# Substitutions in a nanobody against an HTH iclR-type domain-containing protein

The target is an HTH iclR-type domain-containing protein from Candidatus Aenigmatarchaeota archaeon.

Target sequence: MEKSKRPSFYKNTSENVLKIFDVLKKARDEDGSYLTVSEISRRSGLHRWTVSRTIDMYMSQFLDVVMPEELEHVGVKIKLVRLSDPGIKKDAVLRSIRIKI

Starting nanobody, numbered sequentially along the chain: QVQLQESGGGLVQAGGSLRLSCAASGITYRIQYMAWYRQTPGKQRERIAIILSSGEAYYVDSVKGRFTISRDDAKNTMYLQMNSLIPEDTAVYYCNLFISSRDYSAFFWGRGTQVTVSS

Modelled complex:
């Protein structure tokens, strides 16, 4: 009953990062657009939760994040995200995943 | 160079309606989002509605169902339709936008327009 979780976990994480990276790279190259988590979810096919977690845990050092100010009594925050530099390569992002895993 | 002008504020009786406009000029970049904030004296500015370039809109609970934000990208203009107004909606209303290009991004604020709702 032993299941190997590490190869499957790494493969899924890398696939999610690559999908998000490709969406962000295309948007940055076209016109410098920031995208919300919802828009990244729609373009990548990943669930919103998966997008948010993957960005926060594995990609944050490569991203420029803008959060419009929210008042204390509003529980929903909007994040706008793009690659921090148009020259960032996916290999650099993938290497950082291996360090964190 | 970017300038924002709010209009449509004024005095209205409770239960009434107003439509605010925010016209942006000097725009040479993509508008990532547009938002309405309001402020009463002695309190912090509150974001009440935001509309993204996708057309997707979000509202705070206190205005949800009564206020509708929209944008006309051809005119670089945002609107706030305010229905079923109550005295607690009395405030200065500000428009806000976030613009970007490959090498530039910035926030801009309007000067505000007063909305007063009398009981």
């Amino acid at each position: 009953m032993e299941k190997s979780k590490r190869p499957s976990f790494y493969k899924n994480t890398s696939e999610n990062v690559l999908k998000i990276f490709d969406v962000l790279k295309k948007a940055r190259d076209e016109d410098g657009s920031y995208l919300t988590v919802s828009e990244i979810s729609r373009r990548s096919g990943l669930h919103r939760w998966t997008v948010s977690r993957t960005i926060d845990m594995y990609m944050s050092q490569f991203l420029d994040v803008v959060m419009p100010e929210e008042l204390e009594h509003v529980g929903v925050k909007i994040k706008l995200v793009r690659l921090s530099d148009p020259g960032i390569k996916k290999d650099a992002v993938l290497r950082s995943i291996r360090i964190k895993i | 160079q970017v300038q924002l002008q709010e209009s449509g504020g004024g005095l209205v009786q409770a239960g009434g309606s107003l439509r605010l406009s925010c016209a942006a000029s000097g725009i040479t970049y993509r508008i990532q989002y547009m938002a309405w904030y309001r402020q009463t004296p002695g309190k912090q500015r509150e974001r009440i509605a935001i509309i993204l370039s996708s057309g997707e809109a979000y509202y705070v609970d206190s205005v949800k169902g009564r206020f509708t934000i929209s944008r006309d990208d051809a005119k670089n203009t945002m609107y706030l339709q305010m229905n079923s107004l109550i005295p607690e909606d009395t405030a200065v209303y500000y428009c806000n936008l976030f613009i970007s290009s490959r090498d530039y991004s910035a926030f801009f604020w309007g000067r505000g327009t007063q909305v007063t709702v009398s009981s």

All structures here are computed, so every effect on binding is a prediction rather than a measurement.

## 1. S100A

Binder S100, in CDR3, rests against target Y34. Modeling suggests that with S100A the binder retains about the same affinity. Alanine meets the same ring, so the hydroxyl seems dispensable. The starting nanobody remains the working design.

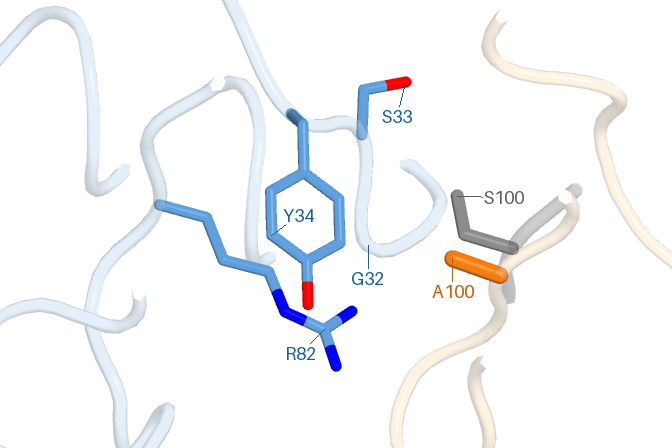
S100A beside target Y34 and R82, with the old side chain gray, the new one orange and target residues blue. Each close-up shows one of several predicted models, with close polar atoms joined by dashes; a bond that most other predictions lack is treated as absent in the text.

## 2. R30H, L52V, S54K and R102Y

Binder R30 forms a salt bridge with target D31 and a hydrogen bond with S33. Binder L52 grazes target T36, while S54 has no stable partner. Binder R102 hydrogen-bonds to target R28 and D29 and lies against D31.

Swapped into the working design, these substitutions impair predicted binding and are dropped. No reliable pose emerges. Losing both arginines near an acidic loop may weaken electrostatic attraction, but no substitution is isolated.

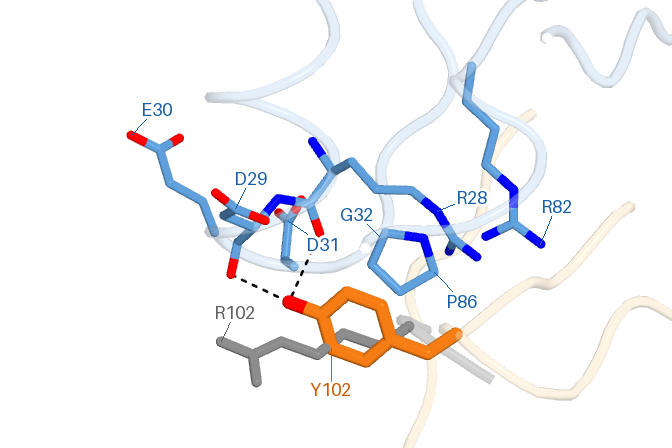
R102Y near target R28, D29 and D31.

## 3. Y29G, R30K, Y104T and S105A

Binder Y29 and Y104 make no lasting contact, R30 engages target D31 and S33, and binder S105 brushes target Y34 and R82. Relative to the working design, predicted binding improves, and all four substitutions are carried forward.

K30 keeps the arginine's polar contacts and also packs against target D31. A105 settles on target Y34, T104 grazes target R82, and G29 stays free. Closer packing may explain the gain, though the credit cannot be divided.

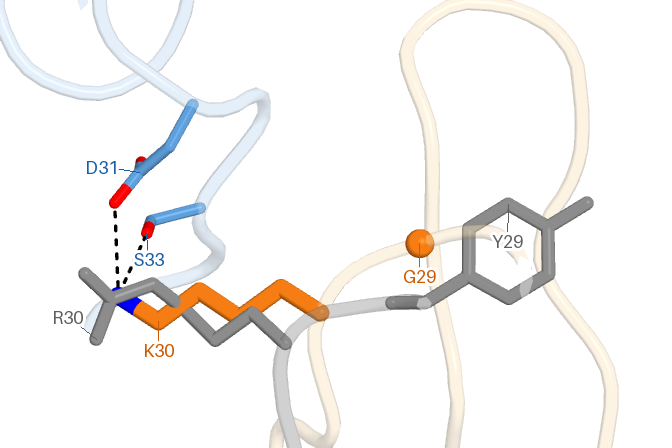
R30K and Y29G with target D31 and S33.

## 4. K30R and F98L

Binder K30 holds target D31 and S33, while binder F98 lies on a hydrophobic patch of target Y34, V66 and L80. Modeling suggests that this candidate loses affinity, and it is set aside. Its pose is uncertain. Since the starting design accommodates R30, suspicion falls mainly on the loss of the aromatic ring.

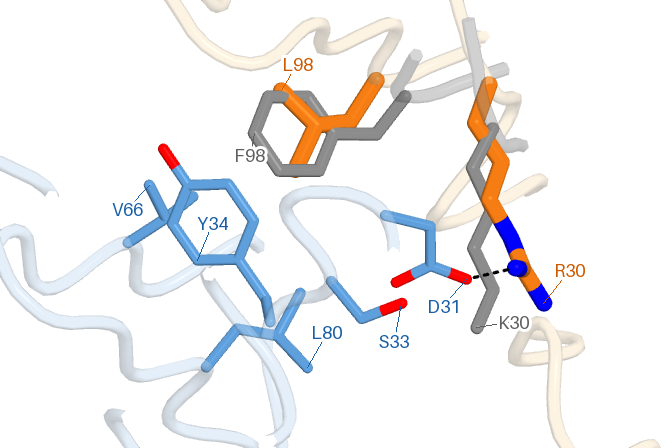
F98L and K30R with target Y34, V66, L80 and D31.

## 5. F98V

Binder F98, spanning target Y34, V66 and L80, now changes alone. In the working design, F98V severely impairs predicted binding, so phenylalanine stays. The candidate cannot be placed reliably. Valine is hydrophobic too, but probably too short to cover the patch as a broad ring does.

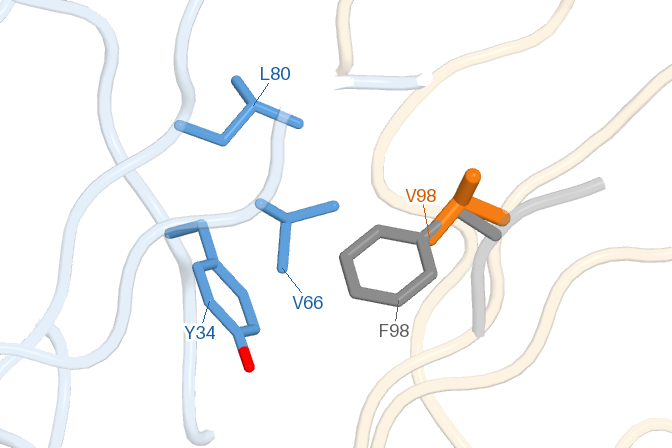
F98V with target Y34, V66 and L80.

## 6. I50T and R102L

Binder I50, in CDR2, touches target P68 and I78, and binder R102 makes a backbone hydrogen bond to target R28. For this pair, computed binding improves, and the candidate becomes the working design.

T50 touches only target I78. L102 preserves the backbone bond, which needs no arginine side chain, and leans on target D31. Elsewhere, binder K30 loses its bond to target S33, but target E69 gains packing and a hydrogen bond from framework Y37 and a salt bridge from framework R45. This wider footprint may contribute.

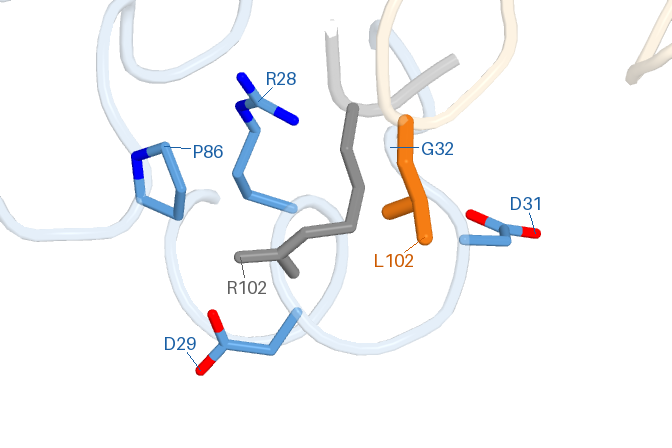
R102L near target R28, D29 and D31.

## 7. Y33A, S100F, A105V and F107I

Binder Y33 covers target P68, I78 and L80. Binder S100 and A105 meet target Y34, and binder F107 sits on target V66 and P68. Modeling suggests a large loss of affinity, and the candidate is discarded. It has no dependable pose. Removing two rings from the hydrophobic surface could be responsible, as could crowding target Y34.

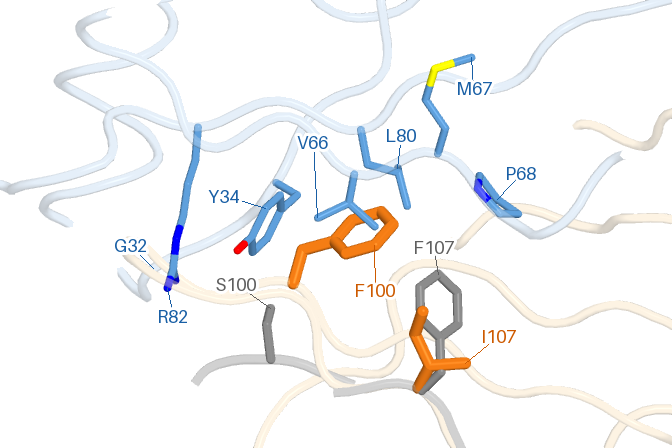
S100F and F107I, laid onto the working design's pose, near target Y34, V66 and P68.

## 8. S100A

Binder S100 still rests on target Y34, now with altered CDR3 neighbors. Introduced here, S100A boosts predicted binding and is kept.

A100 maintains the packing, and binder Q32 regains a hydrogen bond to the backbone of target Y34. Because the same substitution is neutral in candidate 1, its benefit apparently depends on the surrounding sequence.

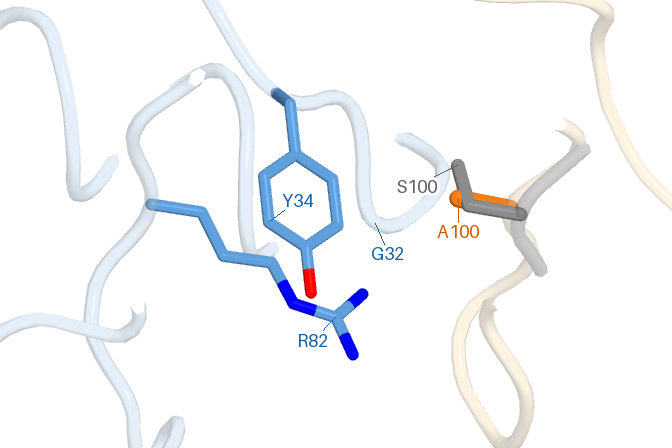
S100A with target G32, Y34 and R82.

## 9. G29D, Y58S, F98Y and L102R

Binder G29 has no steady partner, and Y58 contacts target V76 and I78. Binder F98 covers target Y34, V66 and L80, while binder L102 engages target R28 and D31.

Relative to the working design, predicted binding deteriorates sharply, and nothing is retained. Without a trustworthy pose, the cause remains open. A hydroxyl buried at position 98 and the missing ring at 58 are both plausible costs.

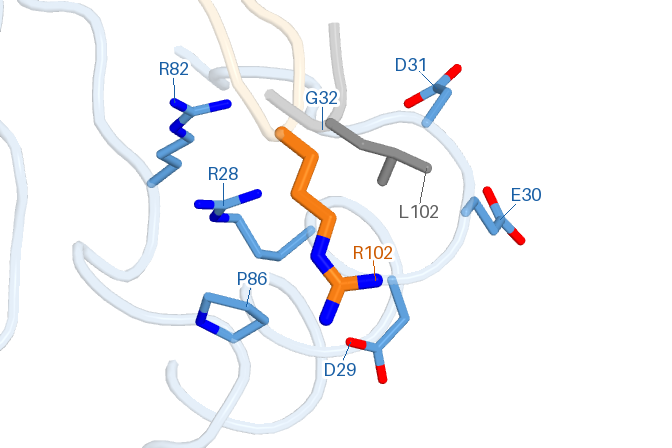
L102R, laid onto the working design's pose, near target R28, D29 and D31.

## 10. T50I

Binder T50 has no persistent contact at this stage. Modeling suggests that with isoleucine restored, affinity stays about level, so threonine remains.

I50 reaches target P68 and I78, and binder Q32 and R47 gain packing. However, binder Y33 leaves target I78, and target E69 loses its packing with binder Y37 and its salt bridge with binder R45. The gains and losses may cancel.

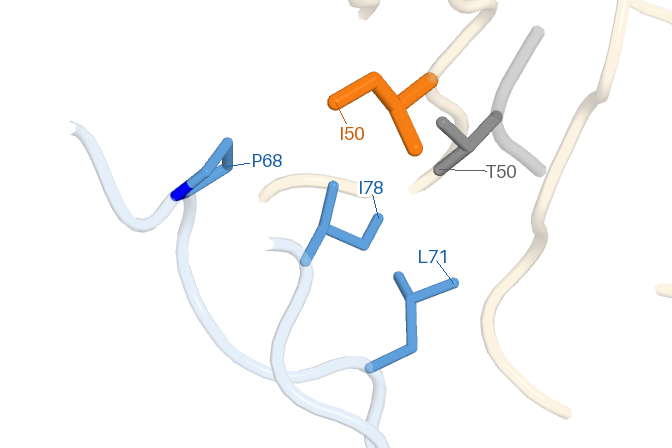
T50I with target P68, L71 and I78.

## 11. Y58H and F107Y

Binder Y58 lies against target V76 and I78, and binder F107 against target V66 and P68. Together, the substitutions weaken modeled binding and are not adopted.

H58 retains only target I78, and Y107 merely skims target V66. Binder Q32 and L52 gain packing, but other contacts lapse, including the salt bridge to target E69. More polar rings seem less suited to these nonpolar partners, although their separate effects are unknown.

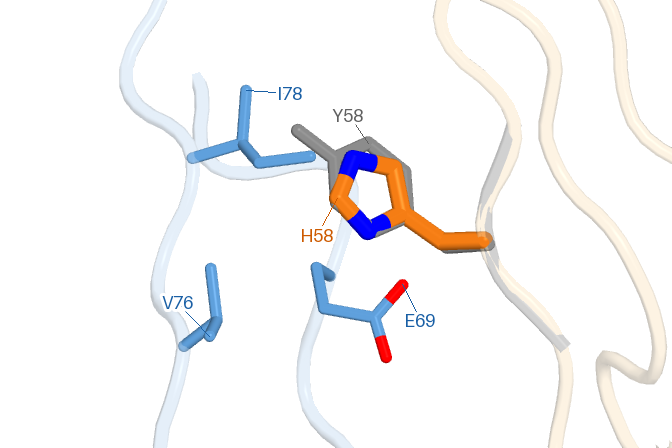
Y58H near target V76 and I78, with the old binder laid onto the new pose.

## 12. A57T

Binder A57, in CDR2, makes no sustained contact with the target. With A57T, predicted binding improves, giving a new working design. T57 also lacks a partner, although binder T50 now touches target I78. An indirect effect on loop shape is possible, but the contacts do not clearly explain the gain.

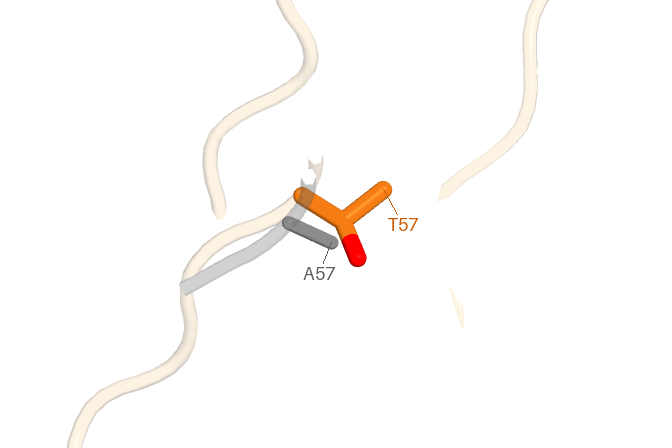
A57T, with no target residue close enough to be drawn.

## 13. L52T and Y58H

Binder L52 rests on target T36, and binder Y58 on target V76. Modeling suggests that the candidate loses much of its affinity, and it is abandoned. No convincing pose is found. Smaller, more polar side chains probably erode CDR2 packing. Y58H also appears in candidate 11, but neither case isolates it.

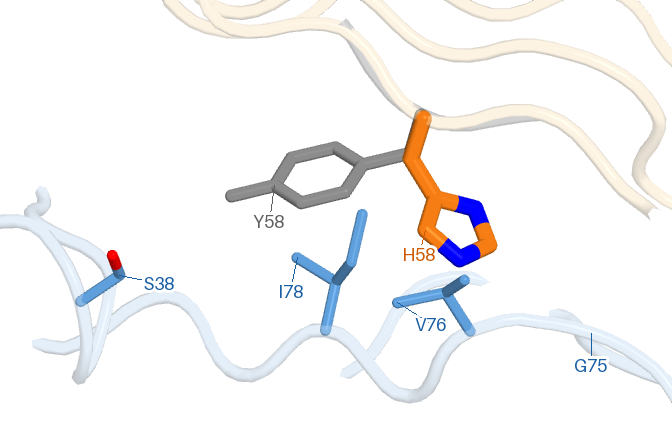
Y58H, laid onto the working design's pose, near target V76 and I78.

## 14. T50I and L102R

Binder T50 touches target I78, while binder L102 bonds through the backbone to target R28 and lies against D31. Restoring the original residues impairs predicted binding, so the working design stands.

I50 and R102 preserve those contacts, and arginine adds hydrogen bonds to the backbone of target D29 and E30. Since T50I alone is neutral in candidate 10, L102R is the likelier cause. Its new bonds may not repay the cost of desolvating and immobilizing a flexible, charged side chain.

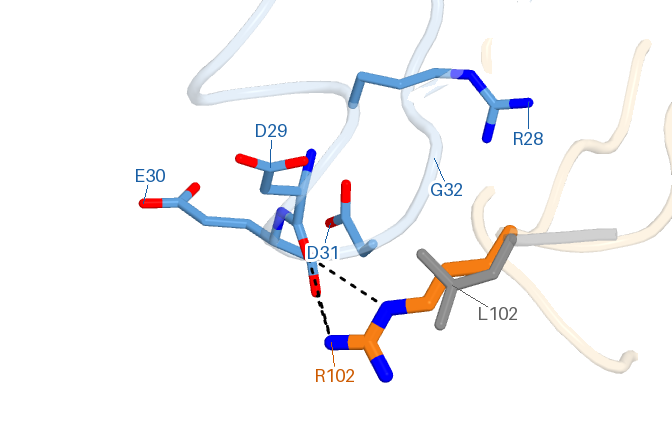
L102R beside target R28, D29, E30 and D31.

## 15. Q32I and S101Q

Binder Q32 touches target S33 and hydrogen-bonds to the backbone of Y34. Binder S101 makes a backbone hydrogen bond to target R82. For this pair, computed binding deteriorates greatly, and both substitutions are dropped. The pose is unresolved. Isoleucine cannot reproduce glutamine's side-chain hydrogen bonding, and extra bulk at 101 might displace CDR3.

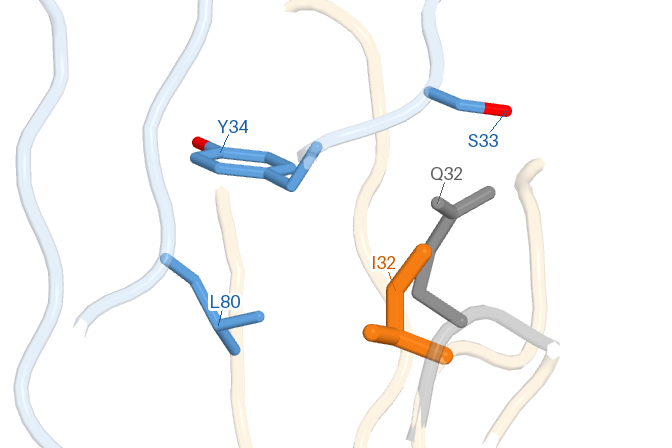
Q32I with target S33, Y34 and L80.

## 16. T104P and F107M

Binder T104 lightly touches target R82, and binder F107 covers target V66 and P68. Modeling suggests a steep fall in affinity, leaving the working design unchanged. No reliable pose results. Proline may distort CDR3, or flexible methionine may replace the flat ring poorly.

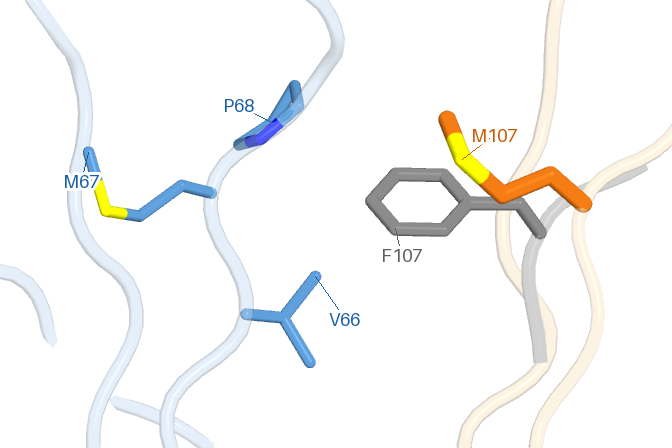
F107M with target V66, M67 and P68.

## What the target wants from a binder

Candidate 12 is the best design overall, carrying Y29G, R30K, I50T, A57T, S100A, R102L, Y104T and S105A. It is predicted to bind far better than the start, with moderate confidence in the modeled interface.

Final sequence: QVQLQESGGGLVQAGGSLRLSCAASGITGKIQYMAWYRQTPGKQRERIATILSSGETYYVDSVKGRFTISRDDAKNTMYLQMNSLIPEDTAVYYCNLFIASLDTAAFFWGRGTQVTVSS

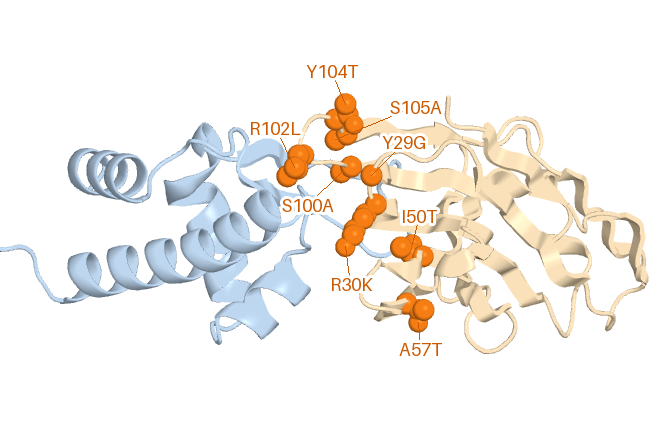
The final complex, with the target pale blue, the binder pale orange and side chains that differ from the start as orange spheres.

The predictions favor aromatic binder residues Y33, Y58, F98 and F107 over the nonpolar surface of target Y34, V66, P68, V76 and L80. The evidence is most direct for F98. Small alanines at binder positions 100 and 105 fit beside target Y34.

Around this core, the favored design places K30 and L102 against target D31 and keeps hydrogen bonds from binder Q32 and S101 to target Y34 and R82, respectively. Framework Y37, R45 and R47 engage the target's acidic E69–E70 stretch. Threonine is preferred to alanine at binder position 57, while position 50 accepts threonine or isoleucine.

The predictions disfavor candidates that shrink the aromatic residues or make them more polar. They also caution against bulk at binder positions 100 and 101, isoleucine at 32, arginine at 102 and proline at 104, though each of these is tested only alongside other substitutions.